# Editing an antibody Fv against a GIY-YIG domain-containing protein

The target is a GIY-YIG domain-containing protein from unclassified Candidatus Bathyarchaeota.

Target sequence: MSQPQLRMRQTIGGYTFEGPYMTPDLVPQSPAVYAIVCSDQRNYYLLDVGYSADARRAVKRSPRRRCWEANTRGALMYSFLVDGQLDEAGYRALEKEIRGKYPQVPCGQR

Starting Fv, numbered sequentially along each chain: VH: EVQLQESGPSLVKPSQTLSLTCSVTGDSITLGYWSWIRKFPGNKLEYMGYIYFGDKAYYHPSLKSRISITRDTSKNQHYLQLSSVTTEDTATYYCANLSIMYWGEGTLVTVSA VL: DIVLTQSPATLSVTPGDSVSLSCRASQSVDSSLHWYQQKSHESPRLLIKYASHLESGIPSRFSGSGSGTDFTLSINSVETEDFGMYFCQQTDSIVLTFGGGTKLEIK

Here is the predicted structure of the unmutated complex.
């Protein structure tokens, strides 16, 4: 699968994400929509979008890391979007909206 | 293709500030993570810190009181300043892009009276 | 800081030998462990990322394995251009660290 190219590294699906960060330690231990990003020296690419109640644990321990590591063009980077107004259903709807704009992401396919 | 080139003095006296420049071609320094790494005599590597978007920087705690990493996006350069140097700061200094996992050629800096 | 301990410190071999280099982390770094080669008078070159993924352009005689705390770089049939230093690096922690290196030298 080809990896979607990001036009701006912090704007994913029309939303502003924090990051991308090179270490999971900069990802919050809280609910967030997360995005897995990489770079090939010219462009940033999107590998995956997901939701977790503990985003740091997800990016460190997710079974989907096998796909991320296999598809990355350099170091894995981690972006996230926290919105304190959302409950779990709101976060899952947000993740679905954002992911729906990138049907070609190589990871997290259902 | 990205190229990274370190430049600066090869000899610095104790108590002075070491100042190095990384000149980048083939990519904009506004993207990615631009870092400094040094290799001591005896082949020990030390990660010093990095700068990324918004001019944010992260520094290794052991260096935090002495180090500054900055950039000038109009010149496509980033810089290392290390104050109050001693002979223990003698090392080969590399700039690197950690997002693409690529290093410059390195420059030897000797701190000597 | 996460300490990476490489062993052996020096490995003397004849071209054609197959070798394994060890990197042990003081705490789990999951798969965020990478291998670099540095030849004399050259900058470090990435060989393996995320424990086992061979970097583009690196010969297939190089391979990596491991997760958690114990990692191995393997070279099947060492060639003369392979002599030099090998470093492991972890990116699991915000404080990035390197191993002390293994020198691969001709016997």
């Amino acid at each position: 699968m080809s990896q979607p190219q990001l036009r701006m590294r912090q704007t994913i699906g029309g939303y502003t994400f924090e990051g991308p960060y090179m270490t999971p330690d900069l990802v919050p231990q809280s609910p967030a929509v997360y995005a897995i990003v990489c770079s090939d020296q010219r462009n940033y690419y999107l590998l995956d979008v997901g939701y977790s109640a503990d985003a740091r644990r997800a990016v460190k321990r997710s079974p989907r890391r096998r796909c991320w590591e296999a598809n990355t063009r350099g170091a894995l980077m981690y972006s996230f979007l926290v919105d304190g107004q959302l409950d779990e259903a709101g976060y899952r709807a947000l993740e679905k909206e954002i992911r729906g704009k990138y049907p070609q992401v190589p990871c997290g396919q259902r | 293709e990205v190229q990274l080139q370190e430049s600066g003095p090869s000899l610095v006296k104790p108590s002075q500030t070491l100042s190095l420049t990384c000149s980048v071609t083939g990519d904009s320094i506004t993207l990615g993570y631009w870092s400094w790494i040094r290799k001591f005599p005896g082949n020990k590597l030390e990660y010093m810190g990095y700068i990324y978007f918004g001019d944010k920087a992260y520094y290794h705690p052991s260096l935090k009181s002495r180090i500054s990493i900055t950039r000038d996006t109009s010149k496509n350069q980033h810089y290392l300043q290390l104050s109050s140097v001693t002979t223990e700061d003698t090392a080969t200094y590399y700039c690197a892009n950690l997002s693409i996992m690529y290093w410059g050629e390195g420059t030897l800096v000797t701190v000597s009276a | 800081d996460i300490v990476l301990t490489q062993s052996p410190a020096t490995l003397s071999v004849t071209p054609g030998d197959s070798v394994s280099l060890s990197c042990r982390a003081s705490q789990s770094v999951d798969s965020s462990l990478h291998w670099y080669q540095q030849k004399s008078h050259e900058s470090p070159r990435l060989l393996i990322k995320y424990a086992s993924h061979l970097e583009s352009g690196i010969p297939s005689r190089f391979s990596g394995s491991g997760s958690g705390t114990d990692f191995t770089l393997s070279i099947n049939s060492v060639e003369t251009e392979d002599f030099g230093m090998y470093f492991c690096q972890q990116t699991d922690s915000i404080v990035l660290t390197f191993g002390g290196g293994t020198k691969l030298e001709i016997k």

All structures and binding changes here come from computation, not laboratory measurement.

## Trial 1: What does VH Y33->S / VH F53->R / VL D92->H do?

Prediction: It is expected to reduce affinity sharply. In the starting baseline, VH Y33 hydrogen-bonds to the target's P20 backbone and lies against Y21 and M22, VH F53 meets target R9 and G19, and VL D92 pairs with target K60. The variant cannot be placed reliably, perhaps because two aromatic rings and a salt bridge go at once.

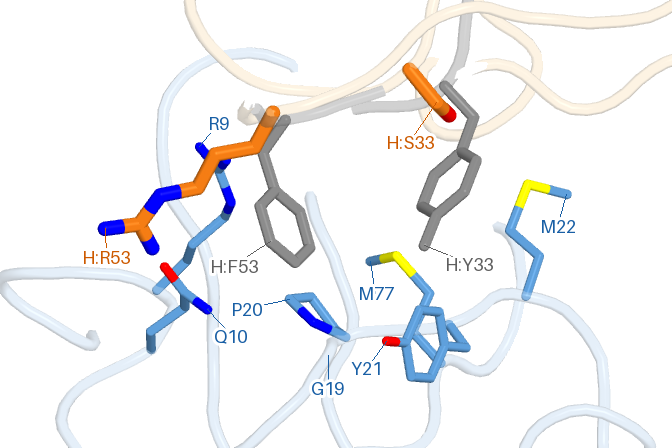
VH F53->R / VH Y33->S overlaid on the baseline pose near target R9, P20 and M22, with old side chains gray, new ones orange and target residues blue. Throughout, dashed lines are the polar contacts of just the one model drawn; the description keeps to bonds found in a majority of the models.

## Trial 2: How does VH G32->N / VL S31->E fare?

Prediction: This is a far poorer predicted binder. The baseline has hydrogen bonds from the VH G32 backbone to target Y44 and from VL S31 to target E69. The new binding mode is uncertain, but asparagine may crowd the glycine's site, and glutamate may repel E69.

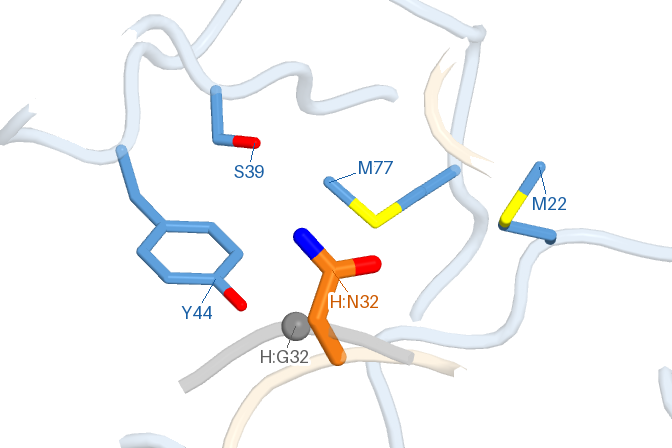
VH G32->N near target S39, Y44 and M77.

## Trial 3: What follows from VH K56->A / VH S99->T / VL S31->T?

Prediction: The edits are expected to enhance affinity, and all three enter the baseline. VL T31 keeps the hydrogen bond to target E69 and adds one to R65. VH T99 preserves serine's contacts with target A75 and M77, while VH A56 grazes target L6 where lysine had no stable partner. Threonine's extra methyl may steady the loops, though no edit is tested alone.

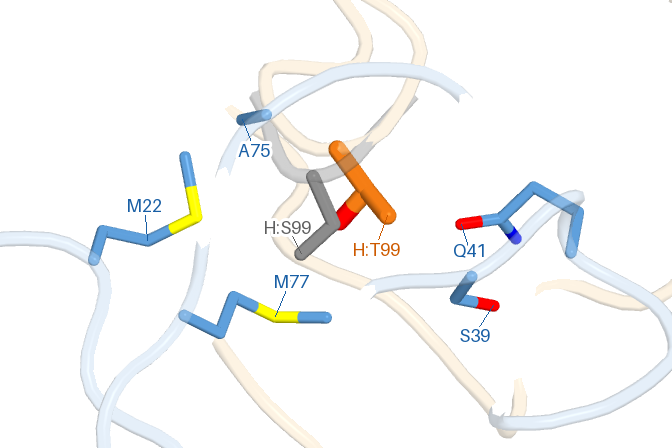
VH S99->T near target S39, A75 and M77.

## Trial 4: What about VH Y52->L / VL Y50->F?

Prediction: The pair is predicted to be very damaging. VH L52 still meets target M8 but loses tyrosine's contact with P20 and hydrogen bond to Y44. VL F50, lacking a hydroxyl, gives up the bond to the target's L76 backbone, along with the T72 contact. Either change could be responsible.

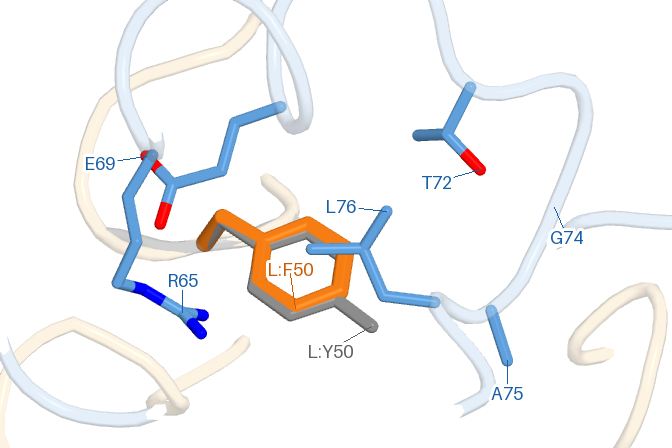
VL Y50->F near target E69, T72 and L76.

## Trial 5: What does VH A56->D / VL Y50->H change?

Prediction: Affinity is expected to fall steeply. VL H50 keeps the bond to the target's L76 backbone, but the smaller ring no longer covers T72 or A75. VH D56, like alanine, only skims the target. This suggests that the hydrogen bond alone cannot replace tyrosine.

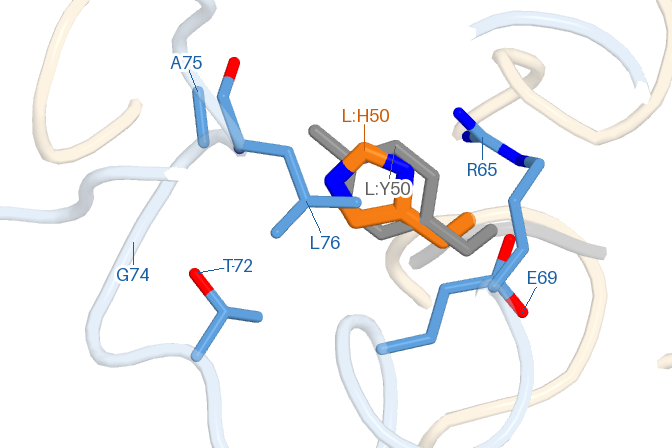
VL Y50->H near target T72, A75 and L76.

## Trial 6: How does VH F53->A / VL D92->G compare?

Prediction: It is a poorer predicted binder. VH A53 gains a contact with target M8, but VL G92 loses aspartate's salt bridge to target K60 and backbone bond to T23. Those losses may outweigh relief from the like charge of target D25, and glycine may loosen the loop.

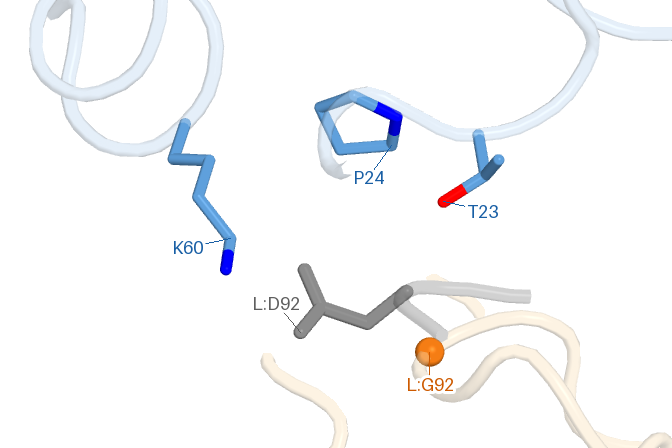
VL D92->G near target T23, P24 and K60.

## Trial 7: What happens with VH Y33->E / VL S32->D?

Prediction: The edits are expected to hurt badly. In the baseline, VH Y33 nestles among target M8, M22 and M77, and VL S32 brushes target R65. No dependable arrangement emerges for the variant, but a charged glutamate probably suits those nonpolar methionines poorly.

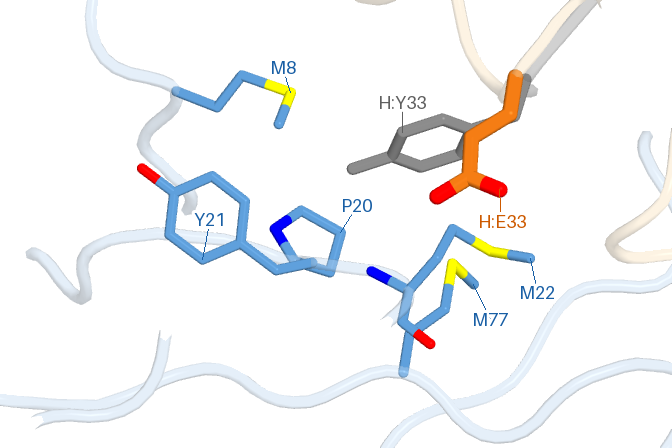
VH Y33->E overlaid on the baseline pose near target M8, M22 and M77.

## Trial 8: What about VH Y33->M / VL K49->H / VL T91->S?

Prediction: This set is expected to reduce affinity. VH M33 retains target M22 and M77 but loses M8 and the P20 hydrogen bond, so nonpolar bulk alone may be insufficient. VL H49 also makes weaker contact with target T72 than lysine does, while VL position 91 stays peripheral.

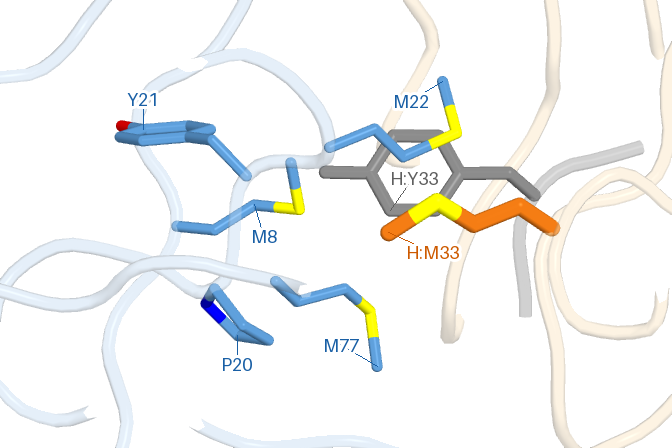
VH Y33->M near target M8, P20, M22 and M77.

## Trial 9: How does VH Y33->D / VL S93->T fare?

Prediction: It is predicted to be severely damaging. Short, charged VH D33 keeps none of tyrosine's contacts, and VH Y52 lets go of target P20 and Y44. VL T93 brushes target T23 and D25 just as serine does, making the VH edit the likelier cause.

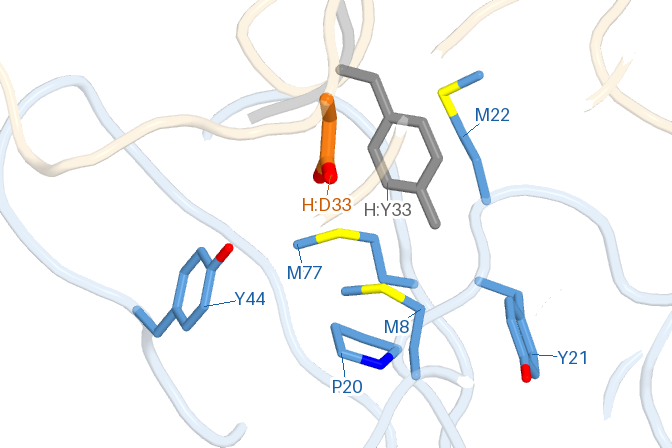
VH Y33->D near target P20, M22 and Y44.

## Trial 10: What does VH G54->D / VL I94->L do?

Prediction: The pair is predicted to be tolerated, with little change, and the baseline stays. VL L94 reproduces isoleucine's contacts with target T23, D25 and L26, as befits a similar nonpolar side chain. VH D54 loses only a faint touch on target L6.

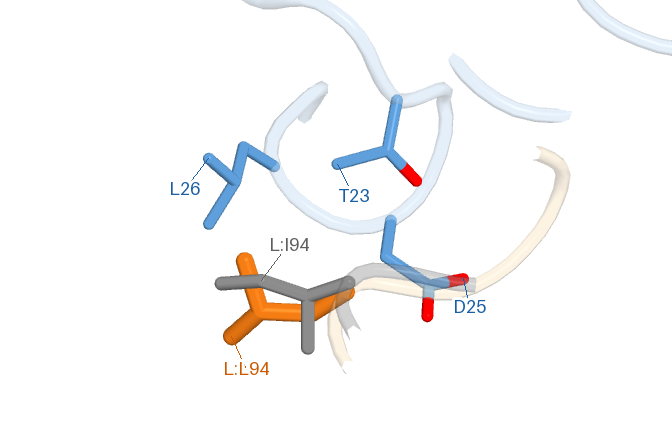
VL I94->L near target T23, D25 and L26.

## Trial 11: What follows from VH L31->Y / VH Y33->H / VH Y52->R?

Prediction: The result is a much poorer predicted binder. VH Y31 trades target Q41 and Y44 for R9. VH H33 and VH R52 both meet target Y21 but abandon M8 and P20. Together they appear to undo the fit that the two original tyrosines provide.

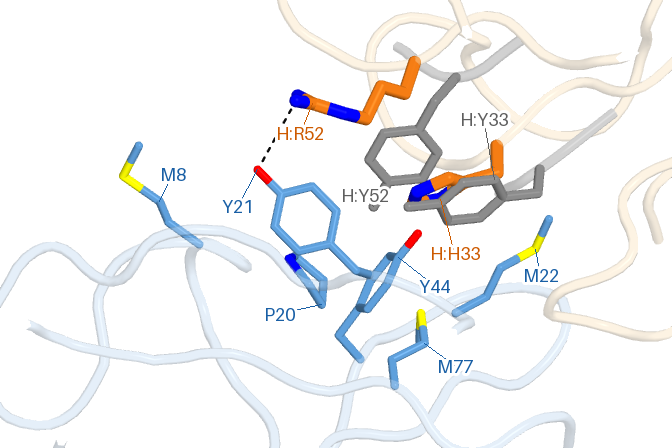
VH Y33->H / VH Y52->R near target M8, P20 and Y21.

## Trial 12: How does VH Y52->S / VH L98->E / VL D30->S compare?

Prediction: The combination is expected to hurt. VH S52 scarcely reaches target M8 and loses P20 and Y44. VL S30 exchanges salt bridges with target K60 and R61 for a bond to the K60 backbone. VH E98 brings a charge near nonpolar target M22 and A75. Each could contribute.

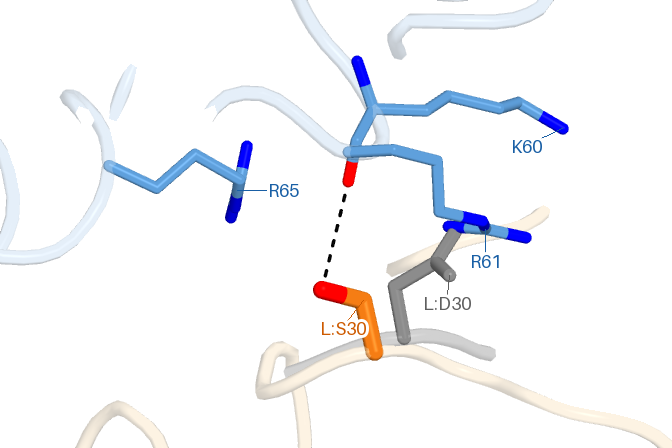
VL D30->S near target K60, R61 and R65.

## Trial 13: What happens with VH L31->A / VH T99->H?

Prediction: Lower affinity is expected. VH A31 keeps target Y44 but loses the backbone bond to Q41. VH H99 still bonds to target A75 but shifts from M77 to S39. VH N97 also releases target Q41, possibly because the bulkier histidine disturbs their loop.

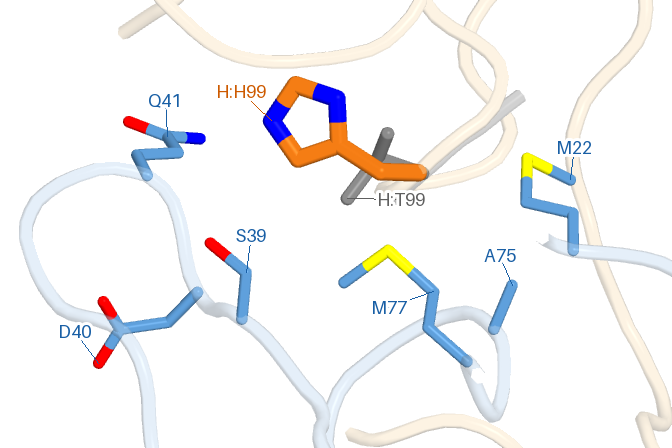
VH T99->H near target S39, Q41, A75 and M77.

## Trial 14: What about VH L31->Y / VH G54->D / VL S93->A?

Prediction: These edits are predicted to be damaging. VH Y31 rests on target Y44 without leucine's backbone bond to Q41, while the other two positions remain marginal. A weaker hold on Q41 is a plausible explanation.

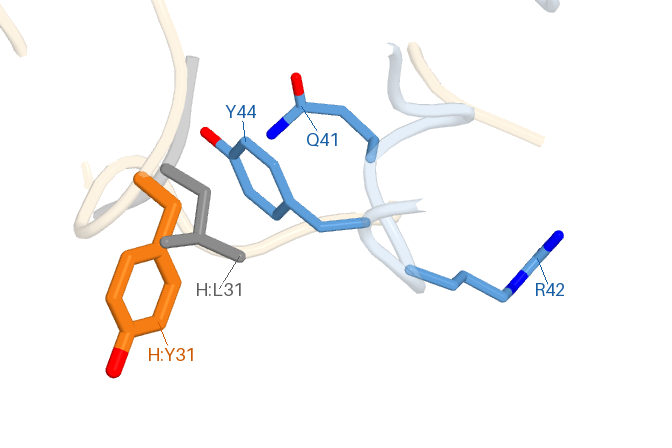
VH L31->Y near target Q41, R42 and Y44.

## Trial 15: How does VL D30->Y / VL I94->L fare?

Prediction: The pair is predicted to be advantageous and joins the baseline. VL Y30 lies against target K60 and R61 instead of forming salt bridges, and VL S32 gains a hydrogen bond to target R65. VL L94 keeps target T23 and L26 but loses the backbone bond to D25. An aromatic ring may suit the long lysine and arginine side chains, though its effect is not isolated.

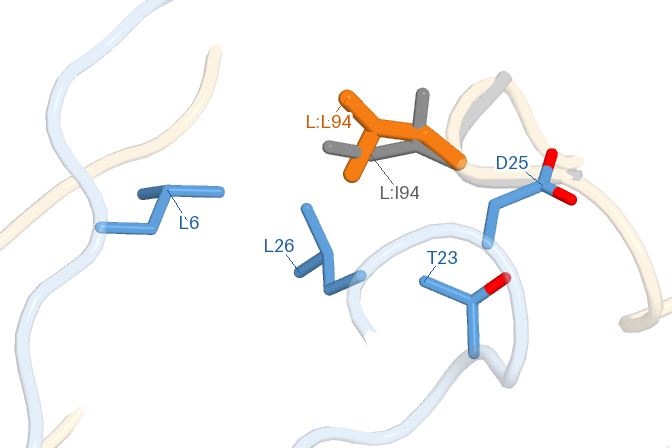
VL I94->L near target T23, D25 and L26.

## Trial 16: What does VH L31->F / VH Y52->F / VL Y30->D do?

Prediction: It is expected to reduce affinity. VH F31 exchanges target Q41 and R42 for Y44, while VH F52 keeps target M8. VL D30 restores the salt bridges, but VL T31 loses its bond to target R65. The lost hydrogen bonds may matter more than the recovered charge pairs.

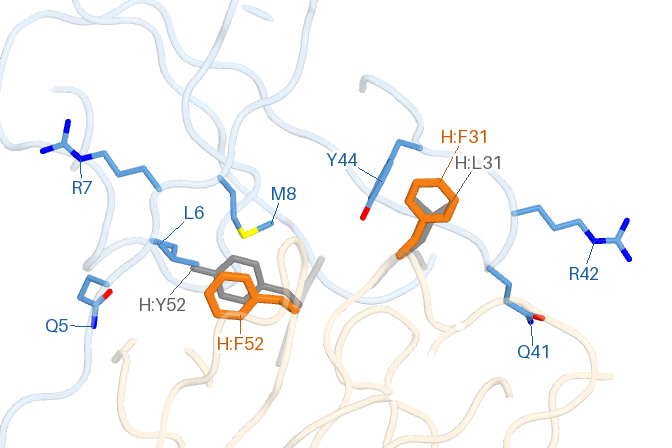
VH Y52->F / VH L31->F near target M8, Q41, R42 and Y44.

## Which design comes out on top?

The trial 15 design is a far better predicted binder than the start, with a confidently modelled interface. It carries VH K56->A / VH S99->T / VL D30->Y / VL S31->T / VL I94->L.

Final sequence: VH: EVQLQESGPSLVKPSQTLSLTCSVTGDSITLGYWSWIRKFPGNKLEYMGYIYFGDAAYYHPSLKSRISITRDTSKNQHYLQLSSVTTEDTATYYCANLTIMYWGEGTLVTVSA VL: DIVLTQSPATLSVTPGDSVSLSCRASQSVYTSLHWYQQKSHESPRLLIKYASHLESGIPSRFSGSGSGTDFTLSINSVETEDFGMYFCQQTDSLVLTFGGGTKLEIK

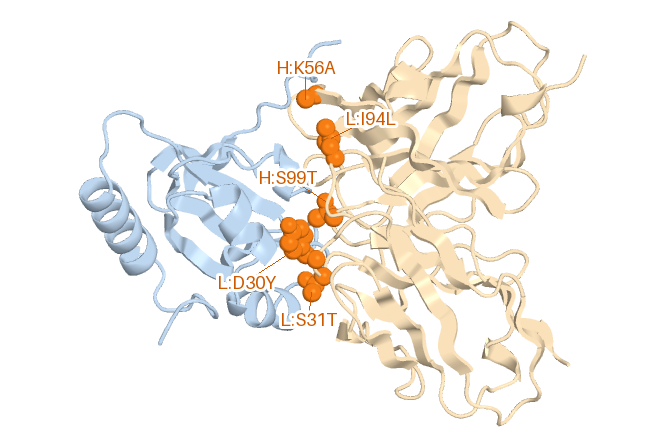
The final complex, with the target pale blue, the binder pale orange and side chains that differ from the start as orange spheres.

## What does this target want from a binder?

The predictions favor tyrosines that combine packing with a hydrogen bond to the target backbone: VH Y33 at target M8, P20, M22 and M77, and VL Y50 at target E69, T72, A75 and L76. They also favor keeping VH Y52 against target M8, VH L31 beside target Q41, and acidic VL D92 opposite target K60.

Small hydroxyl-bearing residues suit VH 99, by target A75, and VL 31, by target R65 and E69. The best design also sets an aromatic VL 30 against target K60 and R61, and an aliphatic VL 94 against target T23 and L26.

The predictions argue against acids facing the target's methionines, smaller replacements for the interface tyrosines, and edits that loosen the hold on target Q41. Because every trial combines edits, these preferences for single positions remain inferences.